# Side chains and strand pairing in a minibinder for a FecR domain protein

The target was a FecR protein domain-containing protein from Betaproteobacteria.

Target sequence: MRKSWILVLALAFAAPAVANDIGQIKVAKGAVQVEREGKRVPATVGMPVRTADVLVTGADGSAGVTFSDNSLVSVGPNSVFAIDKYRFDSTTHVGEFEGSLRKGKLAAVSGKMVKQTPESMKIRTPSSVMAVRGTEFVVQVDEPAAR

Starting minibinder: GLEIKIDGNKIYIRYDDNEFELEFLDNDPDDIITILWLIDDDKDDDDDDDDEFLDRLLNLFGVDLITFEFYRKNGEYILTVRDDDGDETVFRFQ

Predicted structure:
């Protein structure tokens, strides 16, 4: 009875939808935007990053982001990088990081979740999914031009 | 050195201390280019500042160490490996 009413009320209080910050923009140069909930806003240093955010850079744009597990991601010019999934347990270091590089360039340093579980970080491209067991890497997606 | 293993739609690449697995998706196609650079950097330097390292990461987009270019054409996967001397090796597989 009363526990059921409390659970219903607690759903309204335990909905942490807007408090899911997974990282922070540390560097923003040139034209950099974050697309969130269908709207694009300029990226600024210190701006929190959330799951489902899409980083969009122009020809003179680049961005650097730190994540809760100390992963570092740099998004180069002419790029679209979506953060599809991110979770990290700071006690166990178990987590999941799935991003999509739809075009352009991404450089990354893996963090604590990859040290704990090597396949926990994945980068999707239009044709592939990549899992990395190294510490530093670059991914680039180009149009299928003259090849 | 460089080691490549191919198992169906999965490619495993190891170069020195770096390794990765690439899985091509079964949905498509005609088109796609994925290019990977492996950055061989000293990760054990505990004295590095995170902000300084992010700035260095941004500068790495202009530095090629070793590149791997993957694409699919006519049902064939093509991997081109370019080393730091600019020499290319091309692998073809299904």
């Amino acid at each position: 009875m009363r526990k059921s009413w409390i659970l219903v009320l607690a759903l309204a209080f335990a909905a942490p939808a807007v408090a899911n910050d997974i990282g922070q923009i540390k560097v923003a140069k040139g034209a950099v935007q974050v697309e969130r909930e269908g709207k694009r806003v300029p990226a600024t240093v210190g701006m929190p990053v959330r799951t489902a955010d899409v980083l969009v850079t122009g020809a003179d744009g680049s961005a650097g982001v730190t994540f809760s597990d100390n992963s570092l991601v740099s998004v180069g010019p002419n790029s679209v990088f979506a953060i599809d999934k991110y979770r990290f347990d700071s006690t166990t270091h178990v987590g999941e990081f799935e991003g999509s590089l739809r075009k352009g360039k991404l450089a990354a340093v893996s963090g604590k979740m990859v040290k704990q579980t090597p396949e926990s970080m994945k980068i999707r491209t239009p044709s592939s999914v990549m899992a990395v067991r190294g510490t530093e890497f670059v991914v680039q997606v180009d149009e299928p031009a003259a090849r | 050195g460089l080691e490549i293993k191919i198992d169906g739609n999965k490619i495993y690449i190891r170069y020195d201390d770096n390794e990765f697995e690439l899985e091509f998706l079964d949905n498509d196609p005609d088109d796609i280019i994925t290019i990977l650079w492996l950055i061989d950097d000293d990760k054990d330097d505990d004295d590095d500042d995170d902000d300084e390292f992010l700035d260095r990461l941004l500068n790495l987009f202009g530095v090629d160490l070793i590149t791997f270019e993957f694409y699919r054409k006519n049902g064939e996967y093509i991997l081109t490996v370019r080393d730091d001397d600019g020499d290319e090796t091309v692998f073809r597989f299904q």

All structures here were predicted, and every change in binding was estimated from them by computer rather than measured.

## The binder's pairing strands

The first mutant combined I35D and E69D. The binder's Ile35 had lain against the target's Gln140 and hydrogen-bonded to its backbone, while Glu69 formed a salt bridge with the target's Arg147. The mutant scored below the starting design, which remained the working design. The backbone bond and salt bridge survived, but Asp35 sat near the target's Asp142. Charge repulsion and lost packing were plausible causes, although neither edit was tested alone.

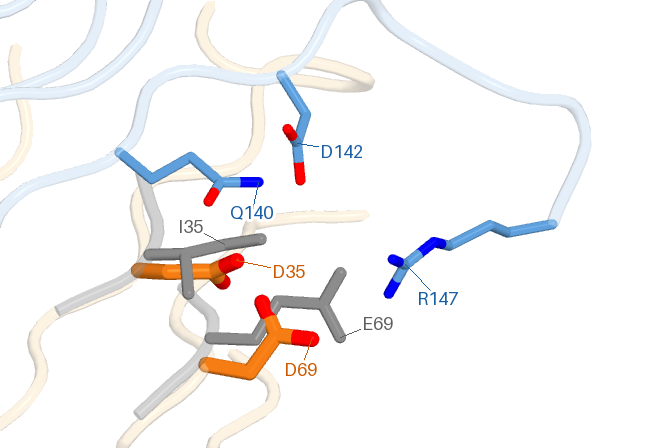
I35D and E69D near the target's Gln140, Asp142 and Arg147, with old side chains gray, new ones orange and target residues blue. In every panel, a dashed line is a polar contact in that particular model; some don't hold up in repeat predictions, and the text doesn't count them.

F20K came with D41E. The binder's Phe20 had covered the target's Met130 and Val132, and Asp41 lay near the target's like-charged Glu136. This pair was predicted to weaken binding greatly and was discarded. The model could no longer place the binder reliably. A charged lysine on a hydrophobic patch was a likely problem, though Glu41 may have contributed.

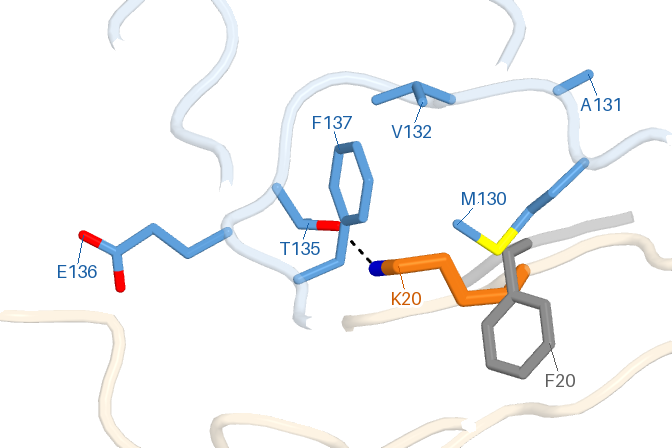
F20K beside the target's Met130, Ala131, Val132 and Thr135 to Phe137.

Next came E21D, D31T and I32N. The binder's Glu21 had paired through its backbone with the target's Ala131, while Asp31 rested on target Pro144 and Ile32 on target Pro126 and Ser127. The mutant scored level with the working design and was not kept. Asp21 preserved the pairing, Thr31 only grazed Pro144, and Asn32 retained Ser127. The lost proline contacts apparently mattered little.

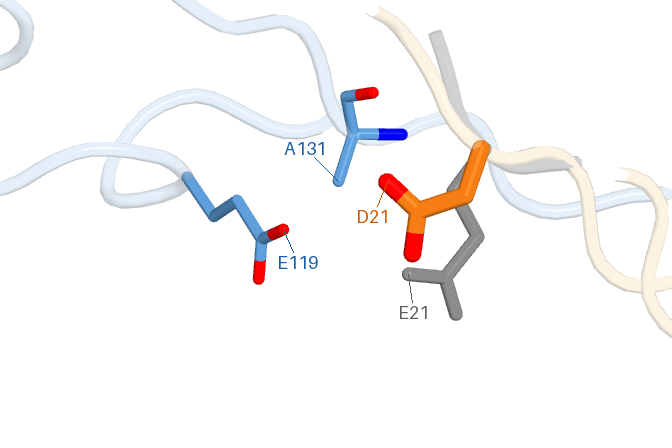
E21D with the target's Glu119 and Ala131.

## The helix and the neighbouring strand

L57I and L58E altered the binder's helix, where Leu57 had touched the target's Leu72 and Val109, and Leu58 the target's Ser62 and Ser74. Together they were predicted to be harmless, without earning a place in the working design. Ile57 moved onto Ser74, and Glu58 formed a salt bridge with the target's Lys29, perhaps offsetting the lost hydrophobic contact.

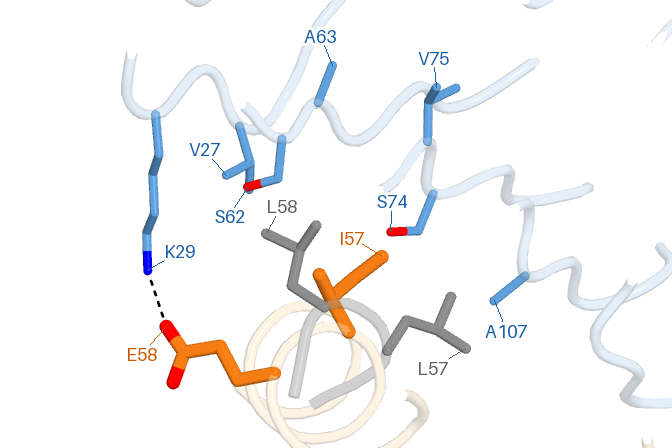
L58E and L57I among target residues including Lys29, Ser62 and Ser74.

E21K reversed the charge of the binder residue paired with the target's Ala131, and D51T replaced an aspartate that brushed the target's Lys26. Predicted binding hardly moved, so the working design stood. Lys21 kept the backbone bond, and Thr51 met the target's Val27. Backbone pairing needs no particular side chain, which probably explained why position 21 accepted either charge.

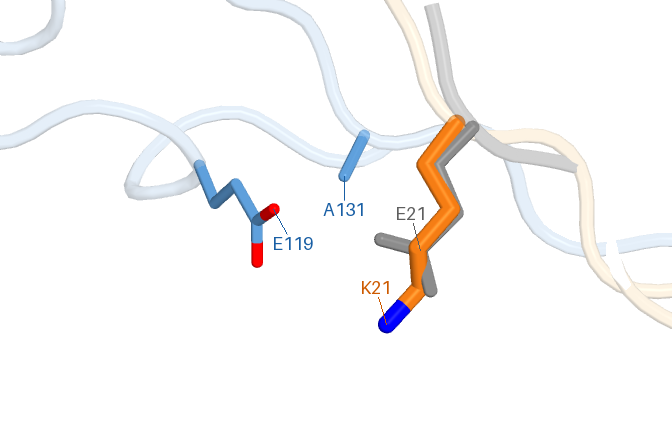
E21K near the target's Glu119 and Ala131.

Another mutant carried D31E, L54M and L58Y. The binder's Asp31 had contacted target Pro144, Leu54 had nestled among target Lys26, Val27, Gly64 and Leu72, and Leu58 had met target Ser62 and Ser74. By the score it was equivalent to the working design, which stayed. Glu31 and Met54 merely skimmed Pro144 and Val27 respectively, and Tyr58 found no stable partner. The contacts did not explain why so much packing could go at no apparent cost.

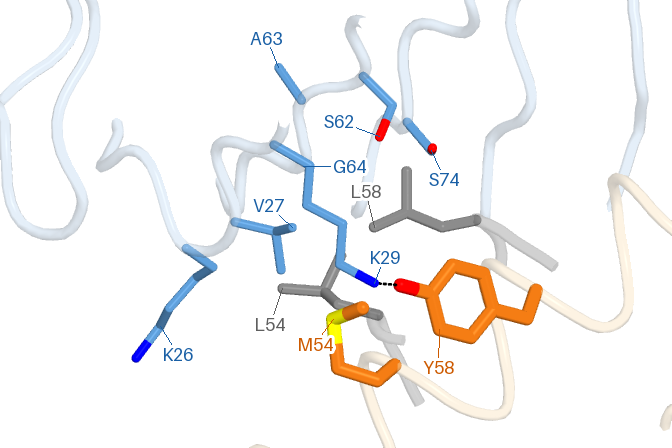
L54M and L58Y near target residues including Lys26, Val27, Ser62, Gly64 and Ser74.

E19M, D41N and Y71I followed. The binder's Glu19 had held the target's Arg133 by backbone pairing, packing and a salt bridge; Asp41 lay near target Glu136, and Tyr71 grazed target Arg147. The mutant was neither a better nor a poorer predicted binder and was set aside. Met19 kept all but the salt bridge, Asn41 hydrogen-bonded to Glu136, and Ile71 made no lasting contact. Relief of repulsion may have balanced the lost ion pair.

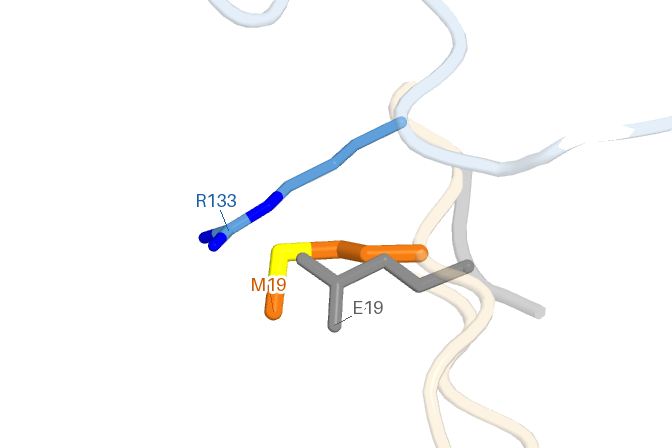
E19M against the target's Arg133.

E19D shortened that same partner of the target's Arg133, alongside F24L and F53I. The binder's Phe24 had lightly touched target Ser127 and Ser128, and Phe53 had rested on target Leu72 and Val109. Scoring about even with the working design, this mutant was also left behind. Asp19 lost the salt bridge but kept the backbone bond, Leu24 stayed peripheral, and Ile53 retained only Leu72. Without any edit at position 41, the bridge again appeared dispensable, though new helix contacts with target Val73 and Ala108 may have compensated.

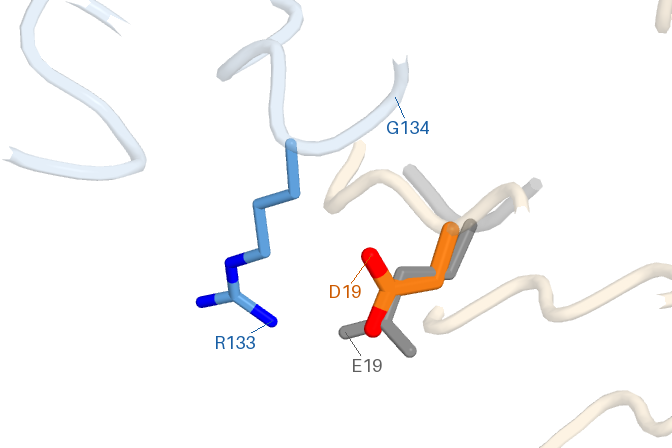
E19D beside the target's Arg133 and Gly134.

## Along the target's Glu136 to Asp142 strand

I33V was paired with L38N. The binder's Ile33 had made a backbone hydrogen bond with the target's Asp142, whereas Leu38 had no steady partner. The mutant was superior by the score and became the working design. Val33 now lay against the target's Thr125, and Asn38 engaged the target's Glu136 through backbone pairing and a further hydrogen bond. The binder's strand appeared to have slid by one residue, turning Ile35 toward target Met130 and Leu36 toward target Val138. This new register may have supplied the gain, which belonged to the edits jointly.

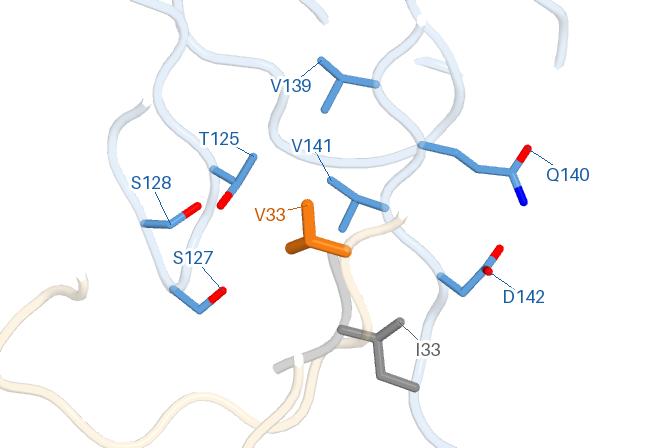
I33V among target residues including Thr125, Val141 and Asp142.

L22F and L36Y introduced aromatic rings. The binder's Leu22 had touched target Ser128 and Met130, while Leu36 leaned on target Val138 and paired with its backbone. The edits were predicted to strengthen binding, and both were carried forward. Each ring kept its predecessor's partners, possibly covering them more fully. Elsewhere, the binder's Asn27 gained a hydrogen bond to the backbone of target Pro126, and Phe20 left Met130.

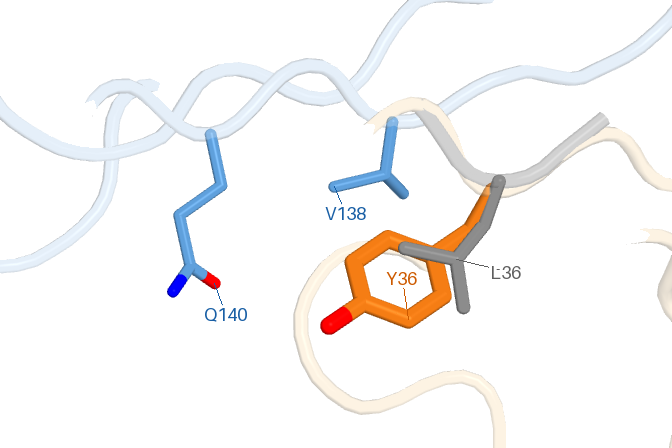
L36Y with the target's Val138 and Gln140.

E21T, D45Y and F53Y were then tried together. The binder's Glu21 and Asp45 had sat near the target's Glu119 and Glu136 respectively, and Phe53 on the target's Leu72 and Val109. The result was a better predicted binder, adopted as the working design. Thr21 kept its backbone bond to target Ala131, Tyr45 had no steady contact, and Tyr53 added a hydrogen bond to Glu136 while preserving its packing. Earlier replacements of Glu21, including lysine, had come in neutral mutants, so the changes around Glu136 seemed the likelier explanation.

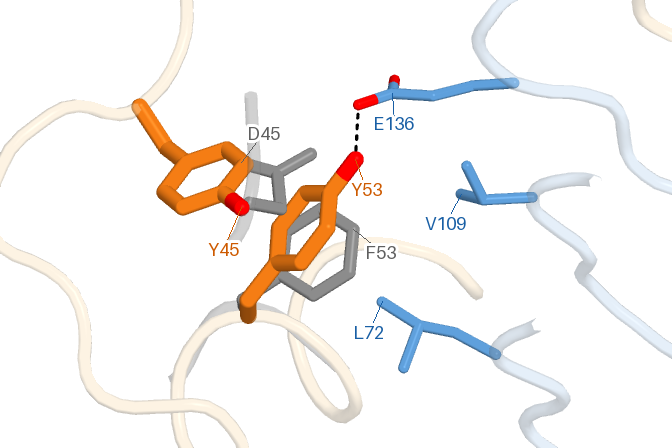
F53Y and D45Y near the target's Leu72, Val109 and Glu136.

F20M, I35V and L60T changed binder residues that had contacted, in turn, target Val132, target Met130, and target Glu136 and Val138. The set was predicted to leave binding essentially unchanged and was not retained. Met20 still covered Val132, suggesting that a nonpolar side chain could suffice without a ring. Val35 made only glancing contacts and Thr60 no stable ones, losses perhaps balanced by a new hydrogen bond from the binder's Asn18 to the backbone of target Thr135.

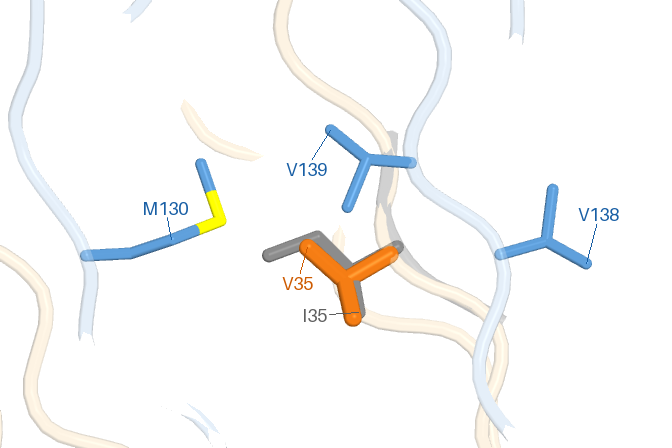
I35V near the target's Met130, Val138 and Val139.

## The helix face and its surroundings

D30Y accompanied L57T. The binder's Asp30 had just reached target Pro144, and Leu57 now lay against target Val109 and Glu136. The combination was predicted to be harmful and was dropped. Tyr30 settled on Pro144, while Thr57 touched target Leu72 and Val109 and hydrogen-bonded to target Ser74. However, the binder lost hydrogen bonds from Asn27 to Pro126, Tyr53 to Glu136 and Leu54 to Ser74, which probably outweighed new salt bridges elsewhere.

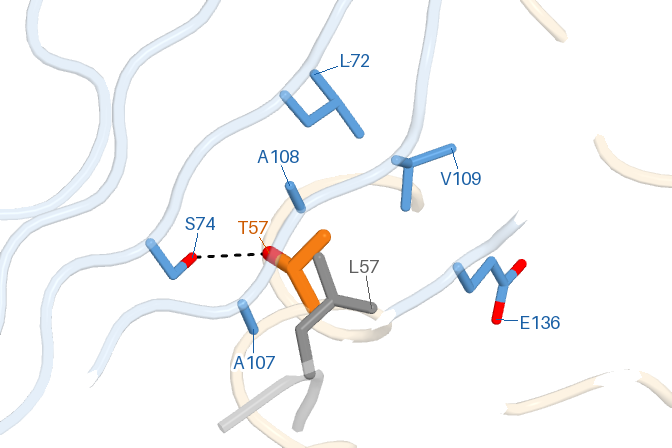
L57T among target residues including Leu72, Ser74, Val109 and Glu136.

L57F enlarged the same side chain next to target Val109 and Glu136, while N27Q lengthened the binder residue bonded to the backbone of target Pro126. This mutant scored below the working design, which was kept. Phe57 added contacts with target Leu72, Ala107 and Ala108, but Gln27 only brushed Pro126 and Ser127, and the binder's Tyr53 and Leu54 again lost their hydrogen bonds. Both threonine and phenylalanine may have unsettled the helix, although neither was tested alone and both mutants also lost the Pro126 bond.

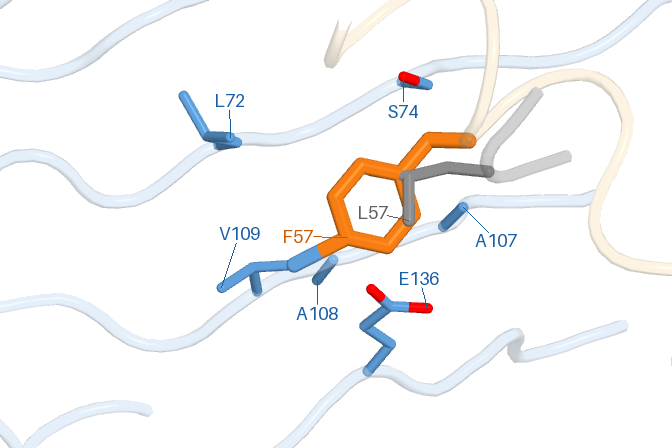
L57F among target residues including Leu72, Ala107, Ala108, Val109 and Glu136.

W37L, D51Q and D55E came as a group. The binder's Trp37 had loosely touched target Val132, Glu136 and Phe137, Asp51 had grazed target Lys26 and Val27, and Asp55 formed a salt bridge with target Lys29. Predicted to be helpful, all three entered the working design. Leu37 fitted against target Thr135, Gln51 remained marginal, and Glu55 exchanged the bridge for packing against Val27. The binder also gained hydrogen bonds from Asn18 to Thr135 and from Asp50 to target Thr66. The smaller leucine may have allowed closer seating, but its share was not isolated.

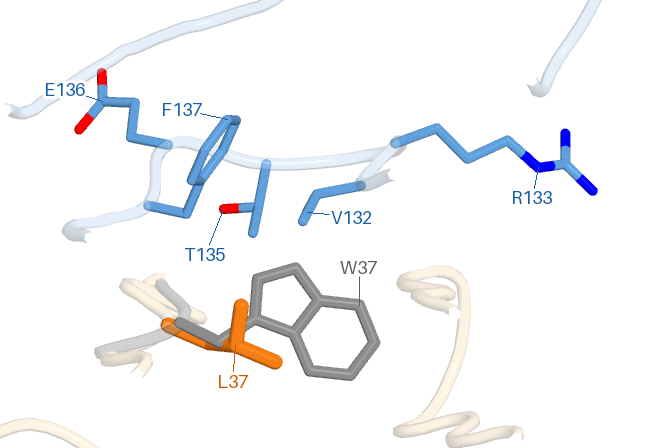
W37L beside the target's Val132, Arg133 and Thr135 to Phe137.

## What the target favored

That mutant was the best overall. It carried I33V, L38N, L22F, L36Y, E21T, D45Y, F53Y, W37L, D51Q and D55E, had a confidently modelled interface, and scored far above the start.

Final minibinder: GLEIKIDGNKIYIRYDDNEFTFEFLDNDPDDIVTIYLNIDDDKDYDDDDDQEYLERLLNLFGVDLITFEFYRKNGEYILTVRDDDGDETVFRFQ

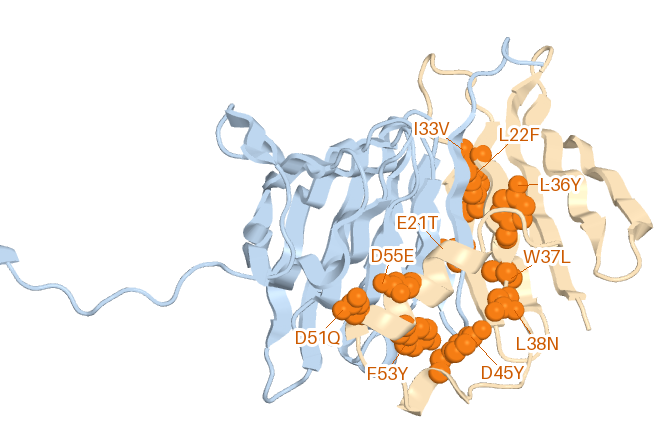
The whole final complex, with the target pale blue, the binder pale orange and side chains that differ from the start as orange spheres.

The predictions favored backbone pairing along two target strands. Binder positions 19, 21, 23 and 25 followed the target from Arg133 to Ser127, with varied side chains tolerated at 19 and 21. Positions 32, 34, 36 and 38 followed it from Asp142 to Glu136. Nonpolar binder side chains at 20, 22 and 35 covered the target's Met130 and Val132, and Tyr36 covered its Val138.

On the helix side, the favored design placed Tyr53, Leu54, Leu57 and Phe61 over the target surface around Leu72, Ala107 and Val109. The target's Glu136 appeared to suit neutral hydrogen-bond donors such as the binder's Asn38 and Tyr53 better than nearby acids.

With the caution that edits always came in groups, the predictions argued against charge at binder positions 20 and 35, against threonine or phenylalanine at 57, and against gaining packing or salt bridges at the expense of established hydrogen bonds.